Replacements in a small protein built to bind YceD

The target is the large ribosomal RNA subunit accumulation protein YceD from Hydrogenophilus, shown here as a sequence that may be one domain of it: MSEHPDLLAQVFDPVAFVRGDAPWSGKVAAARFARAAEQIGDLAATLDWRVEPERTPEGRAASRLRLEGVLPVVCPHCLAVAPWTVAIERLVVWYRSAAAIPEEELEEENWDARVMDEPITLLELLEEELLLAWPQGAVHDGCALPGPAQVGEPLSPFSVLLQMER
The binder is a minibinder of 82 residues, and its starting sequence is: MAELLRKYLKQMDEAFKRRVRVRPFFLQIKKYAEDFIDGKLSAETAIKKLREVNEEVQKKLKNKAQKKGFREHVNVIVAVIQ

Backbone model:
Amino acid sequence: MSEHPDLLAQVFDPVAFVRGDAPWSGKVAAARFARAAEQIGDLAATLDWRVEPERTPEGRAASRLRLEGVLPVVCPHCLAVAPWTVAIERLVVWYRSAAAIPEEELEEENWDARVMDEPITLLELLEEELLLAWPQGAVHDGCALPGPAQVGEPLSPFSVLLQMER
Amino acid sequence: MAELLRKYLKQMDEAFKRRVRVRPFFLQIKKYAEDFIDGKLSAETAIKKLREVNEEVQKKLKNKAQKKGFREHVNVIVAVIQ
Repeated sequence: MSEHPDLLAQVFDPVAFVRGDAPWSGKVAAARFARAAEQIGDLAATLDWRVEPERTPEGRAASRLRLEGVLPVVCPHCLAVAPWTVAIERLVVWYRSAAAIPEEELEEENWDARVMDEPITLLELLEEELLLAWPQGAVHDGCALPGPAQVGEPLSPFSVLLQMER
Repeated sequence: MAELLRKYLKQMDEAFKRRVRVRPFFLQIKKYAEDFIDGKLSAETAIKKLREVNEEVQKKLKNKAQKKGFREHVNVIVAVIQ
């Protein structure tokens, strides 16, 4: 009896997940992202999530996380809701503690080190990647497109202030 | 303005709180932004210092997602101050 309908609420055990050797996937309503909720413009919006087990060449447990979909986001300054096309893919490599993470990580351009010594649910883990990628420039592009992420031109009172930040 | 800036600082804290290597740089961002809120720094000076912290992160870190996320979060904080 494998997957509960609410895999996201479970404490994530990356070692056990790698041993199970099977990906998990589903949909998540934006309303579940409690830490991001104030910035979400449509809590009924859903994202597709997926996590796949991997191992590093050294045999260390890794998890490939994906979040995809369109999330309407609110700019408090412009009052506008703008669509954010979420396309996150992240390889997470798991370490037992912060002390075990390599000093400089050695050119880890494409993956992130995470620590196992504190329990985290899969929902919390996915939300942290969402928050890391949260669009600061793209939100403002909804009403004043800044192109190269420059200061993410604001939309709301920022729209009133656009003359100051064009 | 102060309340919005604090909200974005909290969002940035949540994004970086478990990322040991970059968190000290976030604390510098917070300090300079709070100094601006307290009137200890002008907007121009605060923005300059915030951008300098981000430049150091871009030079020092290799993790592309952390570098991009840090830069984009700083960009919003700078925009709010402007």
Nothing here was measured in a laboratory: the structures are computed models, and each effect is called from how a structure prediction model rates the interface.

What happens when R18E + K64R are made in the starting design? Arg18 of the binder sits in a loop, where it packs on the target's Ile120 and forms a salt bridge with the target's Glu128. Lys64, at the start of the last helix, pairs with the target's Glu109. The modelled interface deteriorates, and the starting design remains the working design. Arg64 keeps the salt bridge with Glu109, but Glu18 loses Glu128 and packs on the target's Arg114 instead. Losing the attraction between Arg18 and an acidic residue is a likely cause, though the two replacements are not separated here.

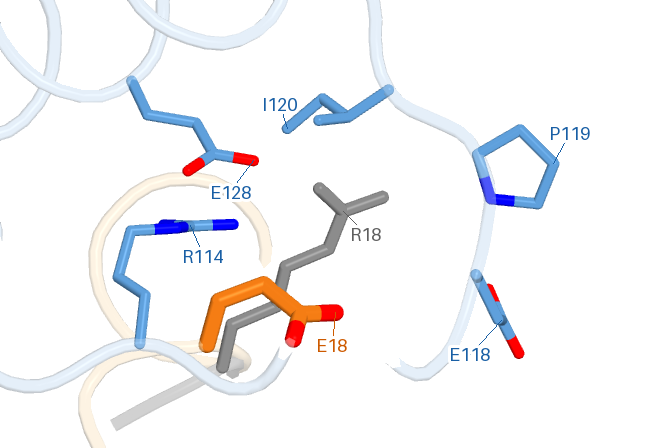
R18E in close-up, with the old side chain in gray, the new one in orange and target residues including Arg114, Ile120 and Glu128 in blue. Only one of the repeated predictions is pictured each time, with dashes for its possible hydrogen bonds; some don't hold up in repeat predictions, and the text doesn't count them.

Can two neighbours on the first helix be changed together, as Q11M + F16E? In the working design, the binder's Gln11 packs on the target's Leu131 and Trp134, and Phe16 packs on the target's Leu132. This pair is predicted to be harmless, ranking about level, and it is not adopted. Met11 reaches more of the target, adding Ala36 and Gln39, while Glu16 hardly meets Leu132. The binder also settles somewhat differently in the model, and its Glu14 loses a salt bridge with the target's Arg35. Gains from a greasy residue at 11 may offset losses elsewhere, but the pair cannot show this directly.

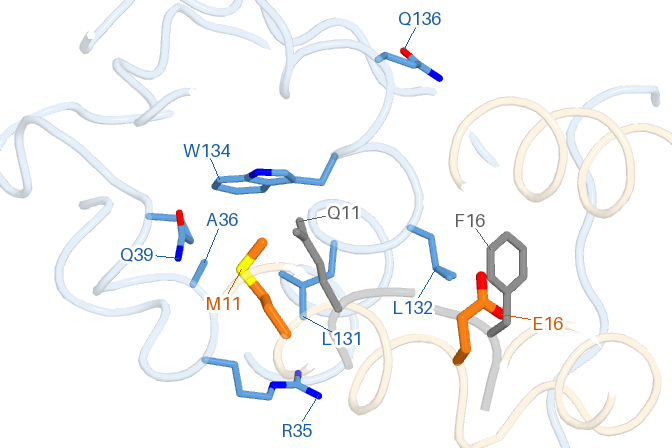
Q11M + F16E in close-up, with target residues including Ala36, Gln39, Leu131, Leu132 and Trp134.

Does one extra carbon matter in V78L? The binder's Val78 lies near the end of the last helix and has no steady contact with the target. The replacement is predicted to be very harmful, and the working design stays as it was. The model no longer places the binder on the target with any confidence, so there are no new contacts to read. The contacts do not explain so large a drop from so small a change.

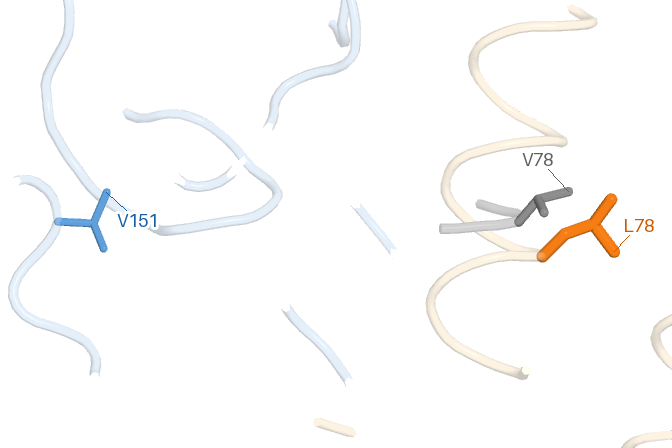
V78L in close-up, with the target's Val151.

What if position 11 takes a long, charged side chain, as in Q11R? Gln11 still packs on the target's Leu131 and Trp134 in the working design. This design is expected to be a stronger binder, and Q11R is carried forward. Arg11 now packs on the target's Gln39 and leaves both Leu131 and Trp134, while the binder's His73 loses a hydrogen bond to the backbone of Leu131. On contacts alone this looks like a loss, so the gain goes unexplained.

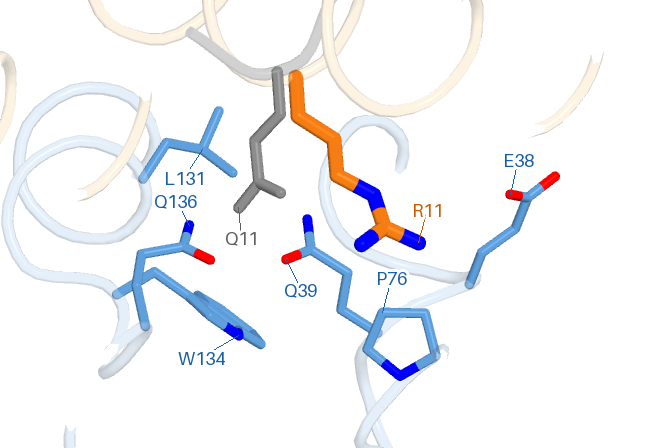
Q11R in close-up, with target residues including Gln39, Leu131 and Trp134.

How do Y8F + R21H fare on top of Arg11? The binder's Tyr8, on the first helix, packs on the target's Pro76. Arg21, in the loop after that helix, makes a hydrogen bond to the backbone of the target's Pro102. Together the two replacements are predicted to stabilize the complex, and both join the working design. Phe8 has no steady contact, whereas His21 packs on the target's Ile101, Glu103 and Leu106 and hydrogen-bonds to Glu105. The broader contact of His21 is the likelier source of the gain, although Y8F is never tested apart from it.

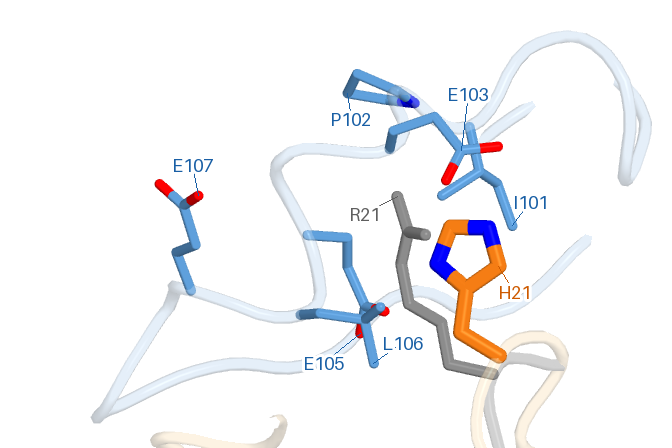
R21H in close-up, with target residues including Ile101, Glu103, Glu105 and Leu106.

Is the charge on the binder's Glu72 needed, or will E72N do? Glu72 sits on the last helix and packs on the target's Gln136. The new design ranks about level with the working design, which is kept. Asn72 packs on Gln136 just as before. Gln136 is uncharged, so a neutral polar side chain probably suits it as well as an acidic one.

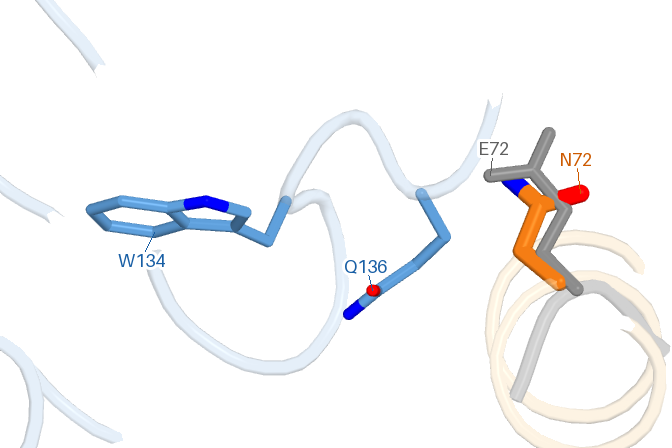
E72N in close-up, with the target's Trp134 and Gln136.

What do the milder swaps E14D + R18H do? The binder's Glu14 packs on the target's Arg35 and forms a salt bridge with it. Arg18 now pairs with both Glu118 and Glu128 of the target. The complex is predicted to be destabilized, and neither replacement is kept. Asp14 holds on to Arg35, but His18 has only hydrogen bonds to Arg114 and Glu128 in place of the salt bridges. The weaker charge of histidine is a plausible reason, though E14D came with it.

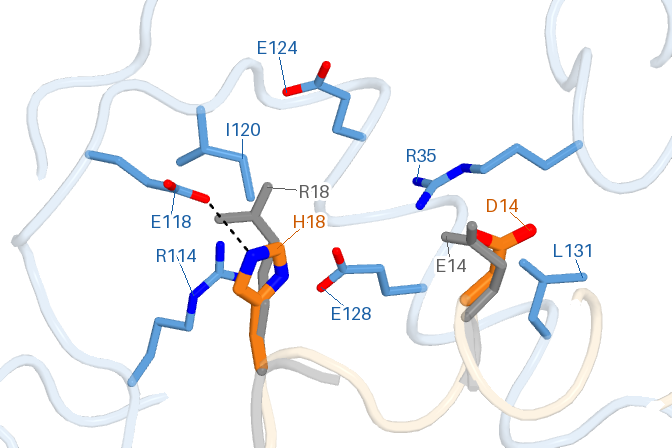
R18H + E14D in close-up, with target residues including Arg35, Arg114, Glu118 and Glu128.

If charge is what counts, should R19K be safe? Arg19 of the binder, in the same loop, forms salt bridges with the target's Asp112 and Glu129, hydrogen-bonds to the backbone of Glu128 and packs on Leu132. The design ranks far lower, and Arg19 stays. Lys19 keeps both salt bridges but loses the hydrogen bond and the packing, and the binder shifts in the model. Arginine is larger and can form more hydrogen bonds than lysine, which probably matters here.

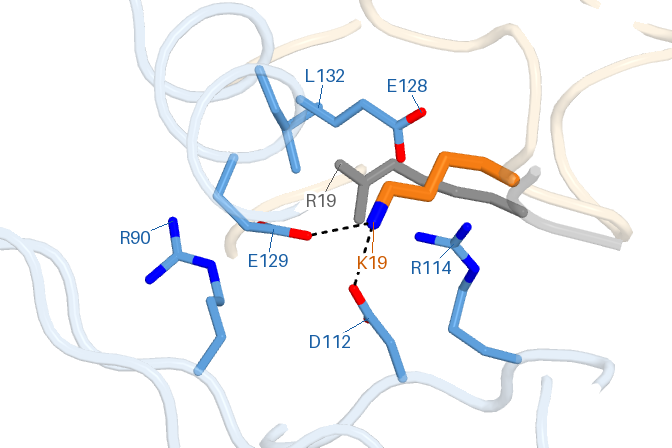
R19K in close-up, with target residues including Asp112, Glu128, Glu129 and Leu132.

Does histidine at 18 do better in other company, with R18H + E72N + N75D? Arg18 holds the target's Glu118 and Glu128, Glu72 packs on Gln136, and Asn75 touches nothing steadily. The modelled interface again deteriorates, so the working design is unchanged. His18 hydrogen-bonds to Arg114 and Glu128 without a salt bridge, Asn72 still packs on Gln136, and Asp75 remains without contact. The lost salt bridges at 18 are the likeliest reason, but the three changes are not isolated.

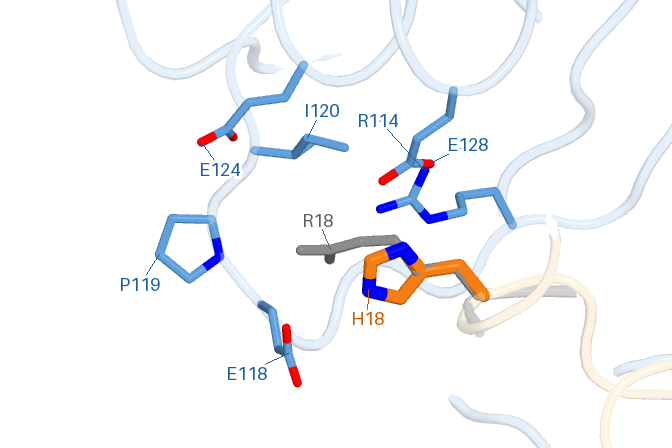
R18H in close-up, with target residues including Arg114, Glu118, Ile120 and Glu128.

Can the last helix take small side chains, as in G69A + V76A? The binder's Gly69 hardly meets the target's Leu132, while Val76 packs on the target's Gln136. The pair is predicted to make no real difference, and it is left out. Ala69 now packs on Leu132 and Ala76 loses its contact, as the binder moves a little in the model. Phe8 gains Pro76, but Lys7 loses a salt bridge with the target's Glu38. The gains and losses may simply cancel.

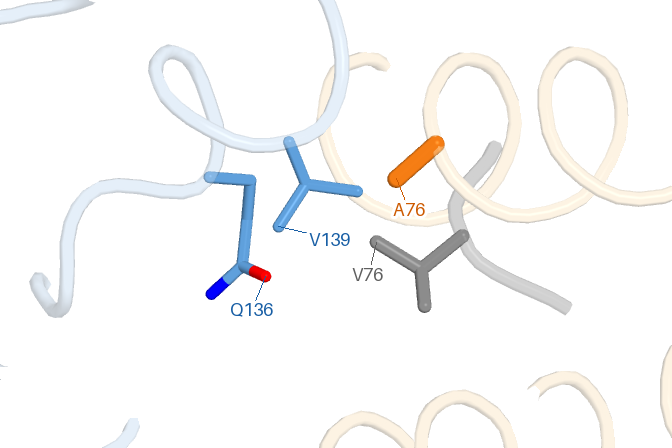
V76A in close-up, with the target's Gln136 and Val139.

What does an aromatic residue bring to position 11, in R11F + I29V + E72N? Arg11 packs on the target's Gln39 and hydrogen-bonds to it. Ile29, on the second helix, has no steady target contact, and Glu72 packs on Gln136. This design ranks higher, and all three replacements are carried forward. Phe11 packs on the target's Ala36, Gln39, Leu131 and Trp134, while Val29 stays out of contact and Asn72 keeps Gln136. The wider greasy contact of Phe11 is the likely main cause, since E72N alone changes little, but I29V is never tested by itself.

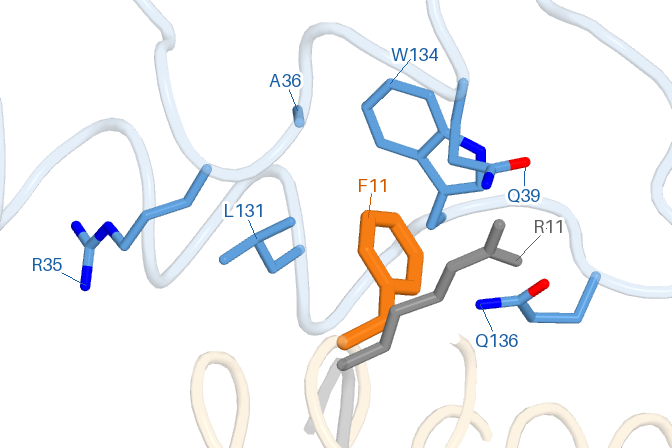
R11F in close-up, with target residues including Ala36, Gln39, Leu131 and Trp134.

What follows from reversing a charge, with E14K? Glu14 packs on the target's Arg35 and forms a salt bridge with it. The replacement is predicted to be harmful, and Glu14 is retained. Lys14 packs on Arg35 and Leu131, but the salt bridge is gone, and so is the one between the binder's Lys7 and the target's Glu38. Two positive side chains side by side should repel each other, which fits the result.

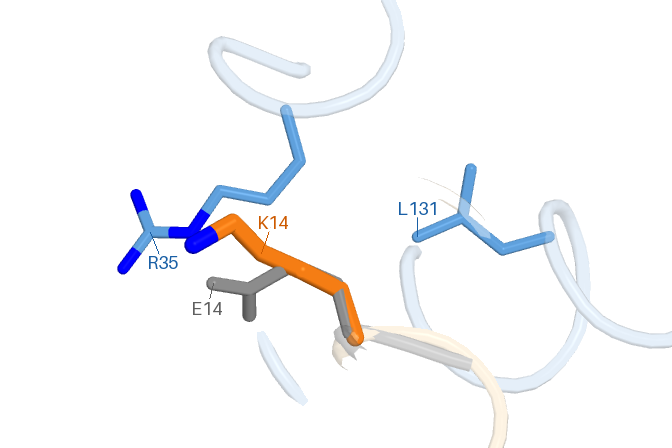
E14K in close-up, with the target's Arg35 and Leu131.

Is the binder's His73 essential, or will H73N serve? His73, on the last helix, hydrogen-bonds to the backbone of the target's Leu131. The result is expected to bind about as well as before, and the working design does not change. Asn73 loses that bond and only grazes Gln136, while elsewhere Phe8 packs on Gln136 and Arg18 regains its salt bridge with Glu118. These gains may make up for the lost bond.

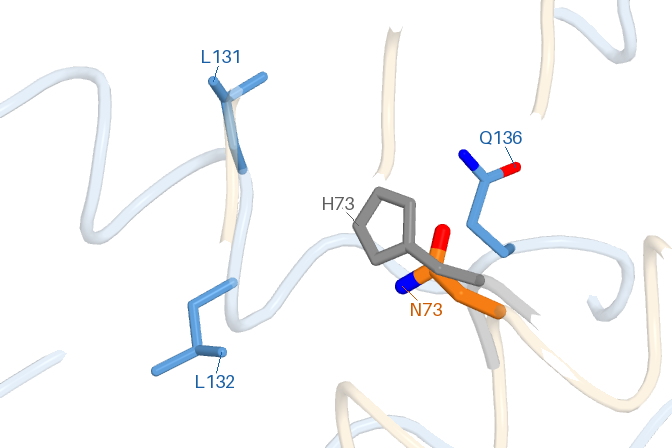
H73N in close-up, with the target's Leu131, Leu132 and Gln136.

Does K62R gain anything by offering a larger positive side chain? Lys62, in the loop before the last helix, packs on the target's Glu107 and Glu109, and its backbone hydrogen-bonds to the backbone of Leu106. The modelled interface neither improves nor deteriorates to speak of, and Lys62 stays. Arg62 makes the same contacts. Either positive side chain seems to suit this acidic stretch.

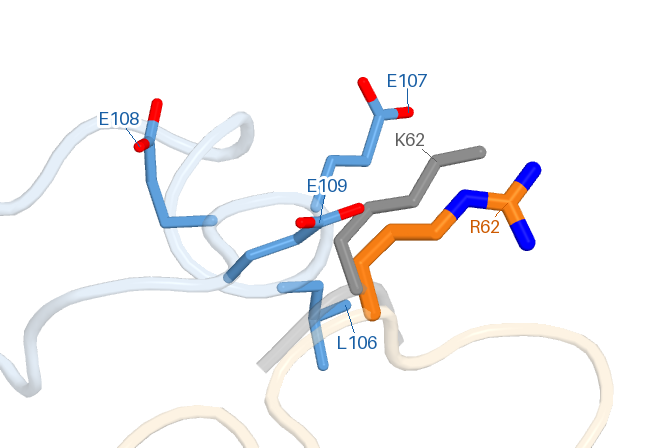
K62R in close-up, with the target's Leu106, Glu107, Glu108 and Glu109.

What if F11Y + R18E are made together? Phe11 packs on the target's Ala36, Gln39, Leu131 and Trp134, and Arg18 pairs with Glu128. The complex is predicted to be strongly destabilized, and both replacements are dropped. Tyr11 keeps only Gln39, and Glu18 packs on Arg114 with its salt bridge lost. Both sites lose contacts that looked useful, so the blame cannot be divided.

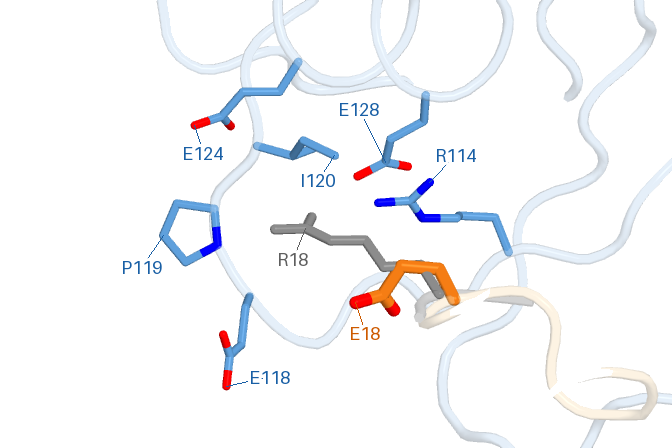
R18E in close-up, with target residues including Arg114, Glu118, Ile120 and Glu128.

Could a greasy side chain replace the charge at 18, as in R18I? Arg18 packs on the target's Ile120 and forms a salt bridge with Glu128. This design is expected to be a weaker binder, and Arg18 remains. Ile18 packs on Arg114 and Glu128 but cannot pair with an acid. With R18I as the only change, the loss belongs to this position, and the missing charge is the probable reason.

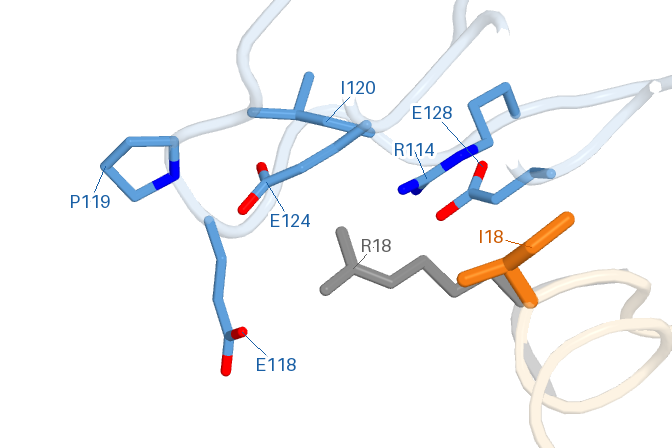
R18I in close-up, with target residues including Arg114, Ile120 and Glu128.

Which design ranks highest overall? It is the one carrying Y8F + Q11F + R21H + I29V + E72N, predicted to be far better than the start, with a confidently modelled interface: MAELLRKFLKFMDEAFKRRVHVRPFFLQVKKYAEDFIDGKLSAETAIKKLREVNEEVQKKLKNKAQKKGFRNHVNVIVAVIQ

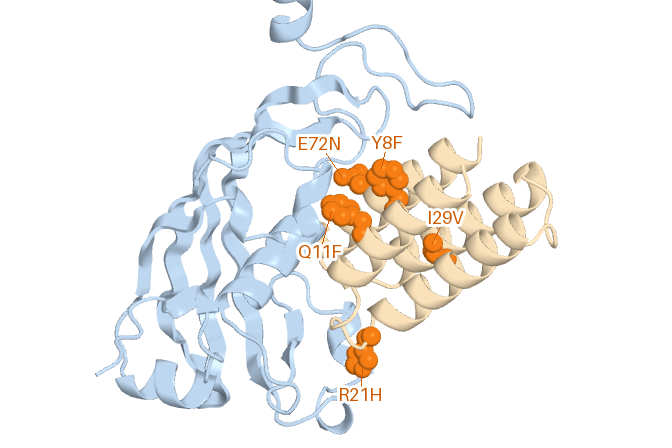
The whole final complex, with the target in pale blue, the binder in pale orange and the side chains that differ from the start as orange spheres.

So what does this target want from a binder? The predictions favor positive side chains facing its acidic residues. Position 18 calls for arginine, since glutamate, histidine and isoleucine all rank lower there, though only isoleucine was tried alone. Position 19 also calls for arginine, and even lysine is costly. Position 62 accepts lysine or arginine beside Glu107 and Glu109. At position 14 the need is reversed: an acidic residue suits the target's Arg35, and lysine is best avoided.

Position 11 faces a greasier patch around Leu131 and Trp134. Phenylalanine is favored there, with the caution that it arrived alongside other changes and that arginine also beat glutamine. Histidine at 21 looks useful beside Ile101, Leu106 and Glu105, but it came with Y8F. Positions 72 and 73 tolerate asparagine, so they seem less critical. Finally, Val78 is best left alone: it has no steady target contact, yet changing it to leucine costs the model its confidence in the whole complex.